Design review of a nanobody against a Roseivirga antibiotic biosynthesis monooxygenase family protein

The target is an antibiotic biosynthesis monooxygenase family protein from Roseivirga.

Target sequence: MSKEHIKEIVIYRIKPQRSKDFMEKGLPELRQIAKGFTGMVSHTTHQCVGQPELFIDVVEWESLHYAEEAAKQMDAKMKAGEAPNMIDTYEKTEFFNHFKIIH

Starting nanobody, numbered sequentially along the chain: QVQLVESGGGSVQAGGSLRLSCAASGSISSFNAMAWFRQAPGKGREGVAVIRNGKTYYDAVKGRFTISQDNAKNTLYLQMNSLKPEDTAMYYCAAIDYNINGDVSVGGFLYNYWGQGTQVTVSS

In silico complex, binder last:
């Protein structure tokens, strides 16, 4: 059983000129789904200061197991159409990984 | 910017075979993972096969399709045998170029490079 909290970093791009639609419609869908995941400690979303379509989500999980299960559940919910505005505005993931907290 | 271009799609009768190719503009040996996805009309995009560090992973098509790569030609392949009408879809090549640990078969959102797709149509 892992007892170490994990930081999940997702850097992603929204389609050109769609960041307002994402923030108003897509992001609420994403965050509402994420609230339902077991083991989430915190979830912050940030927009890049000079690149309005570039975003970073920082998620803290109680363990790597919860983070990995949430990724599977998120994928399934996206496929089931539960976040249509998020899907419509999302361009691509630039980076995704999990990190141990060491300070 | 890496570009991925699929080819080899077409129409084939059920029971037939096709080989899809995906040409990359850069070295495919530097990708963390490569994969084939497909999307049938009116359906969501689904994973078909993944290759990562020489290991292969398959979804519902195991035993009929084979993913492989040729690093010298910078080309990913999907050999499709015993084709069925339900295999009719647009097939996409995809890749991850960043370092990620863990399961890369769980979602297309992890893949940050995509081709335009090649159509496969299987008639009865």
């Amino acid at each position: 059983m892992s007892k170490e909290h994990i930081k999940e970093i997702v850097i992603y791009r929204i389609k050109p000129q769609r960041s307002k639609d994402f923030m108003e419609k897509g992001l609420p869908e994403l965050r509402q789904i994420a609230k339902g995941f077991t083991g989430m400690v915190s979830h912050t979303t940030h927009q890049c200061v000079g690149q309005p379509e570039l975003f970073i989500d920082v998620v803290e999980w109680e363990s790597l197991h919860y983070a990995e299960e949430a990724a599977k559940q998120m994928d399934a919910k996206m496929k089931a159409g539960e976040a249509p505005n998020m899907i419509d505005t999302y361009e691509k993931t630039e980076f995704f990984n999990h990190f141990k907290i060491i300070h | 910017q890496v570009q991925l271009v699929e080819s080899g799609g077409g129409s084939v009768q059920a029971g037939g075979s096709l080989r899809l190719s995906c040409a990359a503009s850069g070295s495919i040996s530097s990708f963390n993972a490569m994969a084939w996805f497909r999307q049938a009309p009116g359906k969501g995009r689904e994973g078909v096969a993944v290759i990562r560090n020489g290991k292969t992973y398959y979804d519902a098509v195991k035993g009929r399709f084979t993913i492989s790569q040729d690093n010298a030609k910078n080309t990913l392949y999907l050999q499709m045998n015993s084709l069925k009408p339900e295999d009719t879809a647009m097939y996409y090549c995809a890749a991850i170029d960043y370092n990620i640990n863990g399961d890369v078969s769980v979602g297309g959102f992890l893949y940050n490079y995509w081709g335009q797709g090649t159509q496969v149509t299987v008639s009865s």

Every structure and effect on binding described here comes from computation, not experiment.

1. The first variant makes three replacements in the binder's CDR3 loop: G107N, G108H and L110V. The starting design has no reliably modelled position on the target, so the old residues have no known partners. Where these replacements are made, predicted affinity slips. The variant cannot be placed reliably either, and the starting design remains the best design so far.

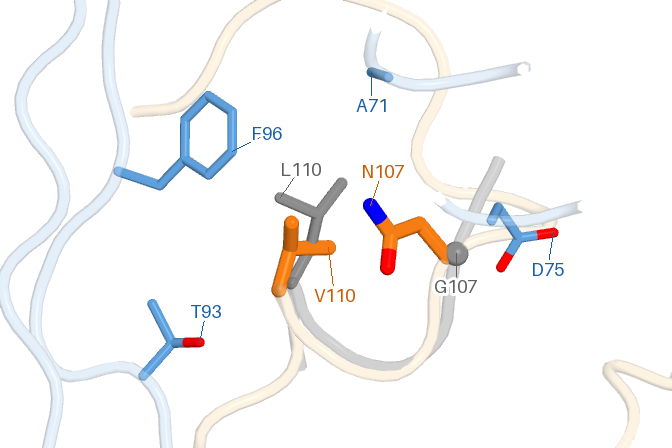
Binder replacements L110V and G107N with target A71, D75, T93 and F96, showing old side chains in gray, new ones in orange and target residues in blue. Only one of the repeated predictions is pictured each time, with dashes for its possible hydrogen bonds; the text goes by what most predictions agree on, which may be fewer bonds.

2. N112L exchanges a polar CDR3 amide, whose contacts are unknown, for a hydrophobic side chain of similar size. Note that this replacement is expected to weaken the complex with the target. No dependable pose emerges, and it is dropped. Since nothing else changes, one inference is that the position benefits from side-chain hydrogen bonding, which leucine cannot offer.

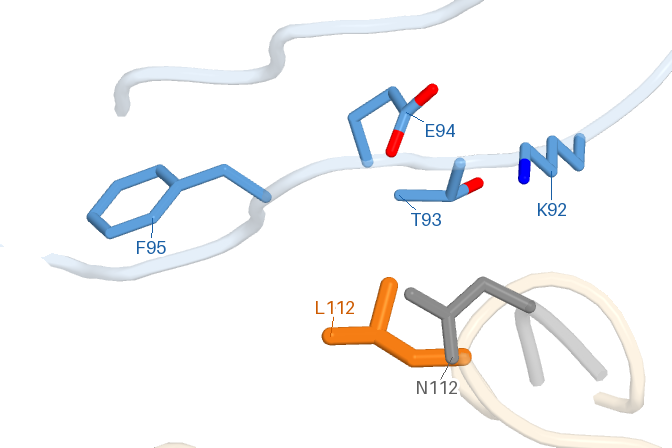
Binder replacement N112L with target K92, T93, E94 and F95.

3. Y98P, I100L and L110V change three CDR3 residues with no established contacts. Basically, the set pushes predicted binding downward. The binder's placement stays uncertain, and the replacements are discarded. Proline removes an aromatic ring and restricts the backbone, but the two milder replacements could also contribute.

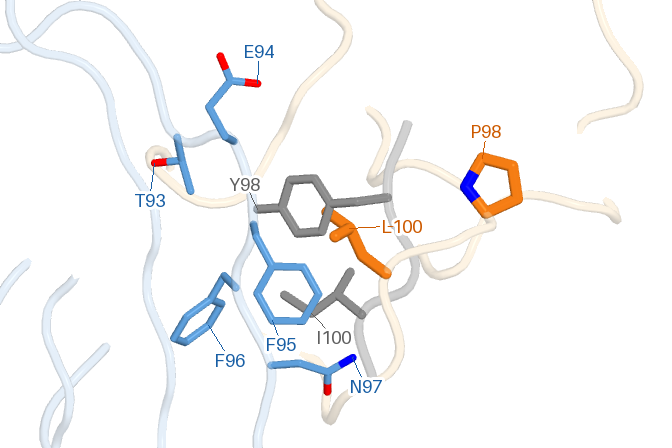
Binder replacements I100L and Y98P with target residues T93 through N97.

4. Y98N, N101S and G108K trade a ring for an amide, shorten a polar side chain and add a positive charge, all at CDR3 positions with unknown partners. Computational scoring places this variant below the best design so far. It is set aside, with no trustworthy contacts to explain the result.

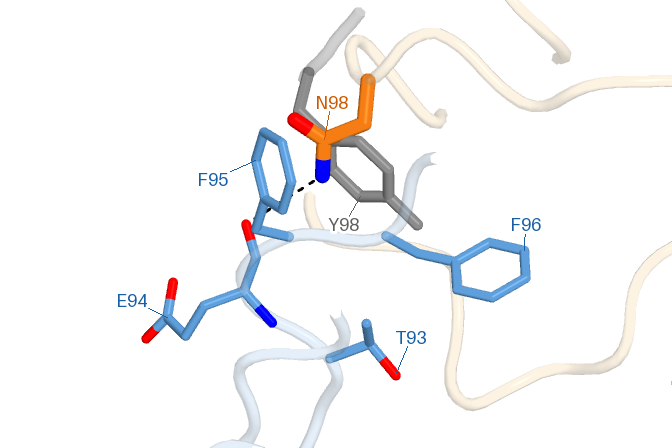
Binder replacement Y98N with target T93, E94, F95 and F96.

5. Y98R, I100L and G107R bring two arginines into CDR3 and move a hydrophobic branch point, again where the old contacts are undefined. With these replacements, the binder's modelled affinity falls. The pose remains unsettled, so the effect of added charge cannot be told from that of altered shape. None is kept.

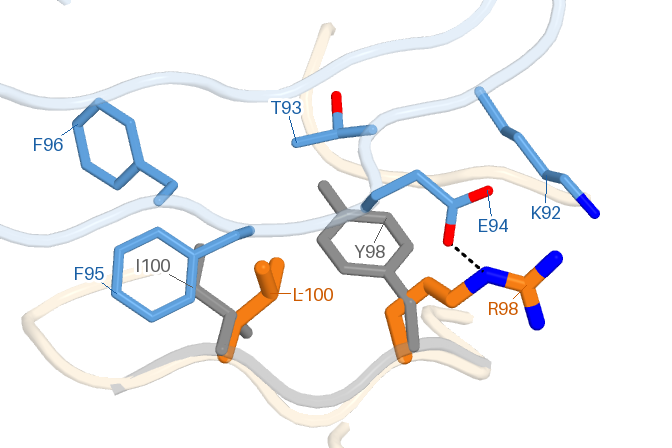
Binder replacements Y98R and I100L with target K92 through F96, the old binder overlaid on the new pose.

6. Y98P and I100P put two prolines close together in CDR3, in place of larger residues with no assigned partners. The pair is expected to weaken the complex. The variant has no convincing pose and is dropped. Each proline removes a backbone hydrogen-bond donor and limits the loop's shapes, which may suit this stretch poorly.

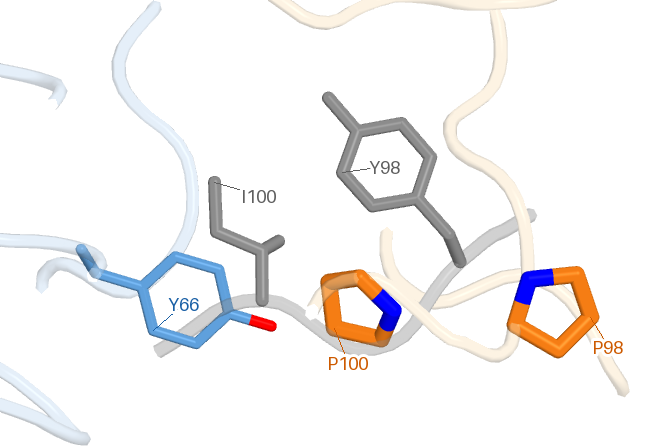
Binder replacements Y98P and I100P with target Y66, the old binder overlaid on the new pose.

7. Y98A and N99G pare down two neighboring CDR3 side chains whose contacts are unresolved. In short, the two push computed binding downward. There is still no firm placement, and neither is retained. Lost side-chain surface and a floppier backbone are both possible causes.

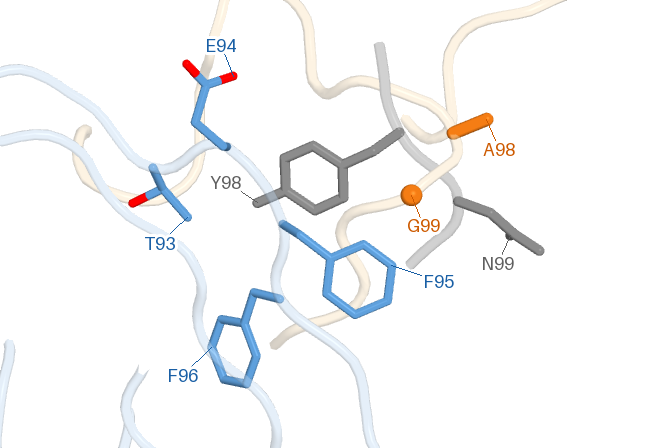
Binder replacements Y98A and N99G with target T93, E94, F95 and F96.

8. I100W and V106D replace two branched hydrophobic CDR3 residues, neither with a known partner, with a large aromatic and a small acid. Evaluated against the target, this variant is predicted to rank below the best design so far. Its pose is too uncertain to show which replacement matters, and the starting design stays in place.

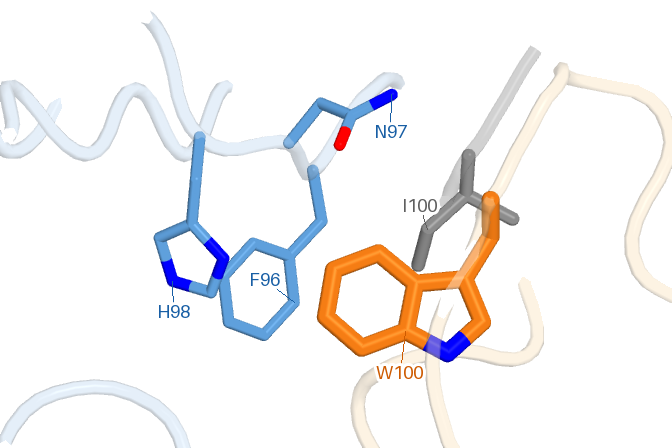
Binder replacement I100W with target F96, N97 and H98.

9. N101S, on its own, shortens a polar CDR3 residue whose starting contacts are unknown. Where this replacement is made, predicted affinity is roughly preserved. Binder S101 forms a hydrogen bond to N97 on a target strand. Serine and asparagine can both donate and accept hydrogen bonds, which may explain their similar standing. With no clear gain, the binder keeps N101.

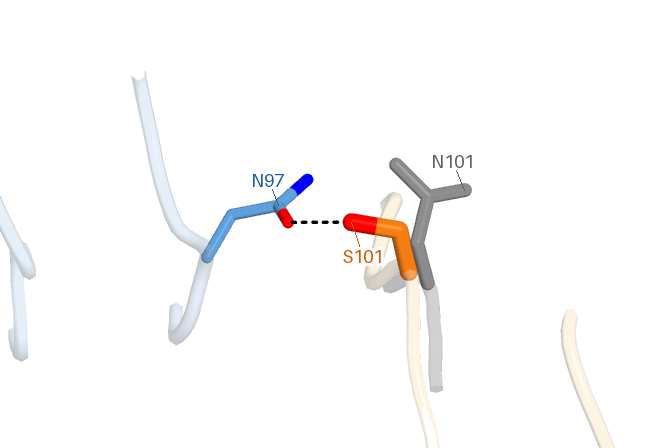
Binder replacement N101S with target N97.

10. Y98W and N101F enlarge one CDR3 ring and introduce another, at positions with no defined contacts in the starting design. Note that the combination is expected to loosen the complex. The extra bulk may be hard to accommodate, but there is no reliable pose to confirm it. Both are dropped.

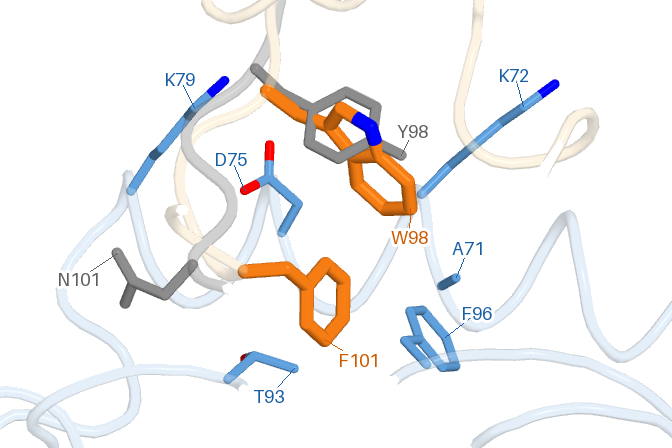
Binder replacements Y98W and N101F with target A71, K72, D75, K79, T93 and F96, the old binder overlaid on the new pose.

11. Y98P, N101L and F109H stiffen one CDR3 position, make another hydrophobic and give a third a more polar ring. What the old residues touch is unknown. Basically, these replacements move predicted binding downward. No credible interface accounts for the loss, and the starting design is still the best design so far.

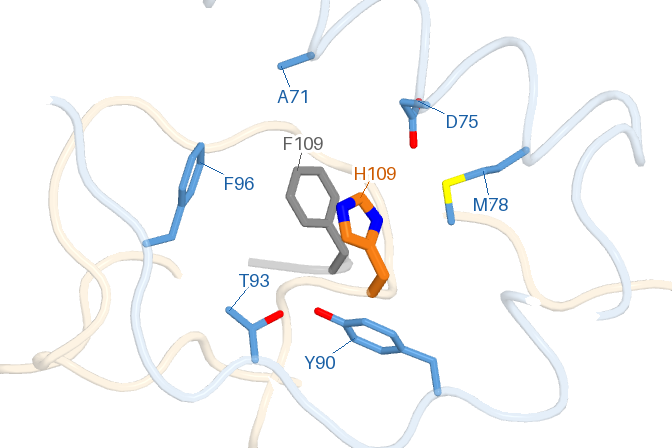
Binder replacement F109H with target A71, D75, M78, Y90, T93 and F96.

12. G107L and G108L give hydrophobic side chains to two adjacent CDR3 glycines with no established contacts. Computational scoring places this variant far above the best design so far, and both replacements are carried forward. The binder now has a well-defined pose. Its L107 rests against A71, K72 and D75 on a target helix, while its L108 lies against target K79 and makes a backbone hydrogen bond to target D75. Although this helix face is charged, alanine and the carbon stems of the lysines offer nonpolar surface. The leucines probably cover that surface and may also steady a loop that glycine leaves flexible. Neither is tested alone, so the credit belongs to the pair.

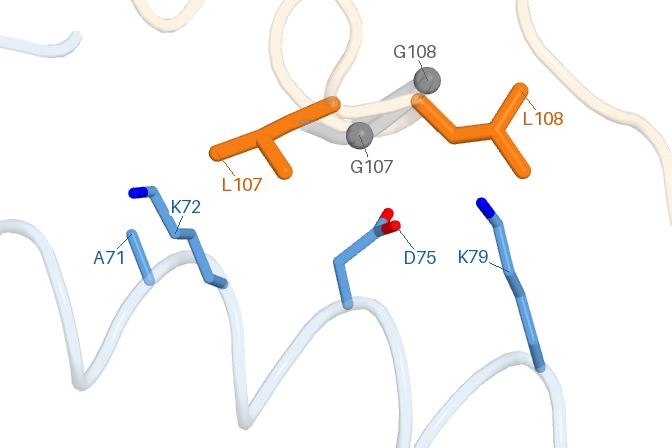
Binder replacements G107L and G108L with target A71, K72, D75 and K79.

13. Y98A, L107N and L108Y alter two parts of CDR3. Beforehand, binder Y98 lies along target strand residues T93, E94, F95 and F96, and the two leucines meet target A71, K72, D75 and K79. Where these replacements are made, predicted affinity drops sharply. The defined pose disappears, and the variant is discarded. The likely cause is disturbed packing: alanine cannot cover the strand as a ring does, and asparagine and tyrosine differ from leucine in polarity and shape. Their individual costs cannot be separated.

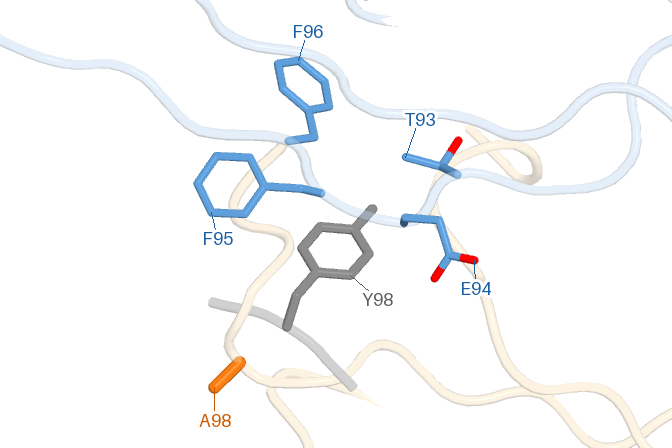
Binder replacement Y98A with target T93, E94, F95 and F96.

14. V106D puts an acid just before the binder's leucine pair, replacing a valine that makes no consistent contact with the target. This replacement is expected to strengthen the complex, and it is carried forward. Binder D106 forms a salt bridge and a backbone hydrogen bond with target K79, so the gain plausibly comes from giving that lysine a complementary charge. The same replacement is part of the unfavorable variant 8. It may need the leucines to position it, or I100W may mask its benefit there.

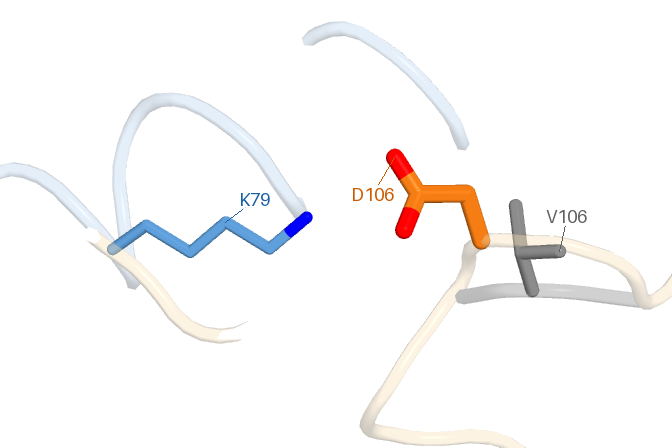
Binder replacement V106D with target K79.

15. F109I and Y113T remove two aromatic rings from CDR3. Binder F109 sits against target A71 and F96 and makes a backbone hydrogen bond to target T93, while binder Y113 has no lasting contact. In short, the pair pushes predicted binding downward, and the variant is not adopted. Binder I109 keeps the T93 bond but shifts its packing to target M78 and Y90. Meanwhile, target K79 loses its salt bridge and hydrogen bond with binder D106 and its packing with binder L108. That looser hold on the helix is a likely reason for the decline.

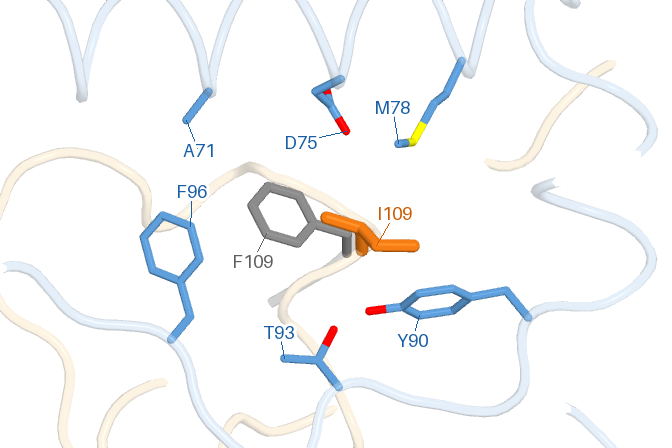
Binder replacement F109I with target A71, D75, M78, Y90, T93 and F96.

16. This variant combines Y57E, in the binder's CDR2, with F109I and Y113T. Neither tyrosine touches the target consistently, while binder F109 meets target A71, F96 and T93 as before. Computational scoring places the variant above the best design so far, and all three replacements are kept. Binder I109 again nestles against target M78 and Y90 and keeps its backbone bond to T93. This time the contacts with target K79 survive, and binder N101 gains a hydrogen bond to target N97. Only Y57E separates this variant from variant 15, so it makes the difference in this background. Yet binder E57, like T113, has no stable target contact. Its effect may be indirect, through charge or loop shape, and the contacts do not reveal how.

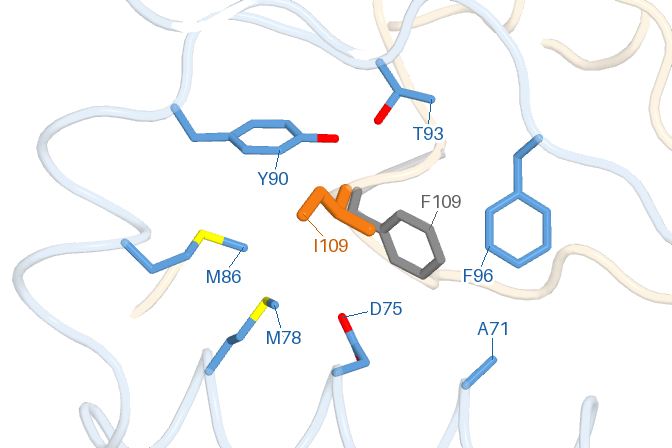
Binder replacement F109I with target A71, D75, M78, M86, Y90, T93 and F96.

Variant 16 is the best design overall. It carries Y57E, V106D, G107L, G108L, F109I and Y113T, has a confidently modelled interface, and is predicted to bind far better than the starting design.

Final sequence: QVQLVESGGGSVQAGGSLRLSCAASGSISSFNAMAWFRQAPGKGREGVAVIRNGKTEYDAVKGRFTISQDNAKNTLYLQMNSLKPEDTAMYYCAAIDYNINGDVSDLLILYNTWGQGTQVTVSS

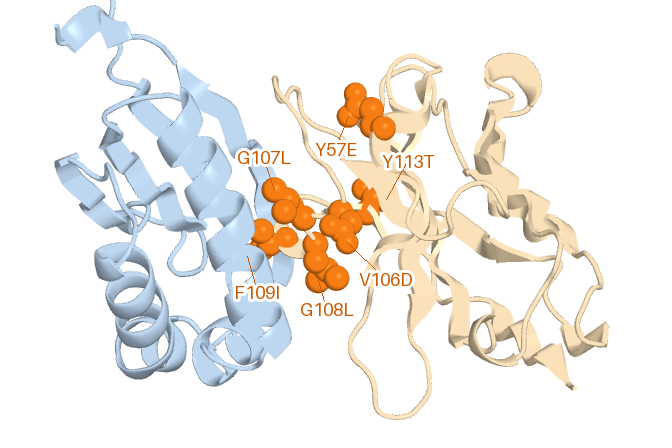
The whole final complex, with the target in pale blue, the binder in pale orange and the side chains that differ from the start as orange spheres.

The predictions favor a CDR3 that engages both a helix and a strand of this target. On the helix, they favor leucines at binder positions 107 and 108, against target A71, K72, D75 and K79. With those in place, aspartate at binder position 106 pairs usefully with target K79, despite lying near the like charge of target D75. Binder position 109 suits a hydrophobic side chain, with its backbone bonded to target T93, although isoleucine comes out ahead only in the variant that also has Y57E.

Along the strand, the favored design keeps its original residues. Binder Y98 lays an aromatic ring over target T93 through F96, and the aliphatic binder residues I100 and L110 press against target F96. Binder N99 and N101 make backbone hydrogen bonds to target N97, with N101 adding a further bond, and a small polar residue appears to suit position 101. Binder N112 bonds to the backbone of target T93, consistent with the predicted cost of leucine there.

The predictions argue against making binder position 112 hydrophobic, leaving both 107 and 108 as glycine, or disturbing the contacts with target K79. Every variant that replaces binder Y98 or I100, or puts a polar, charged or aromatic residue at 107 or 108, is also predicted to bind worse. Those replacements always come with others, so they are grounds for caution rather than firm rules for single positions.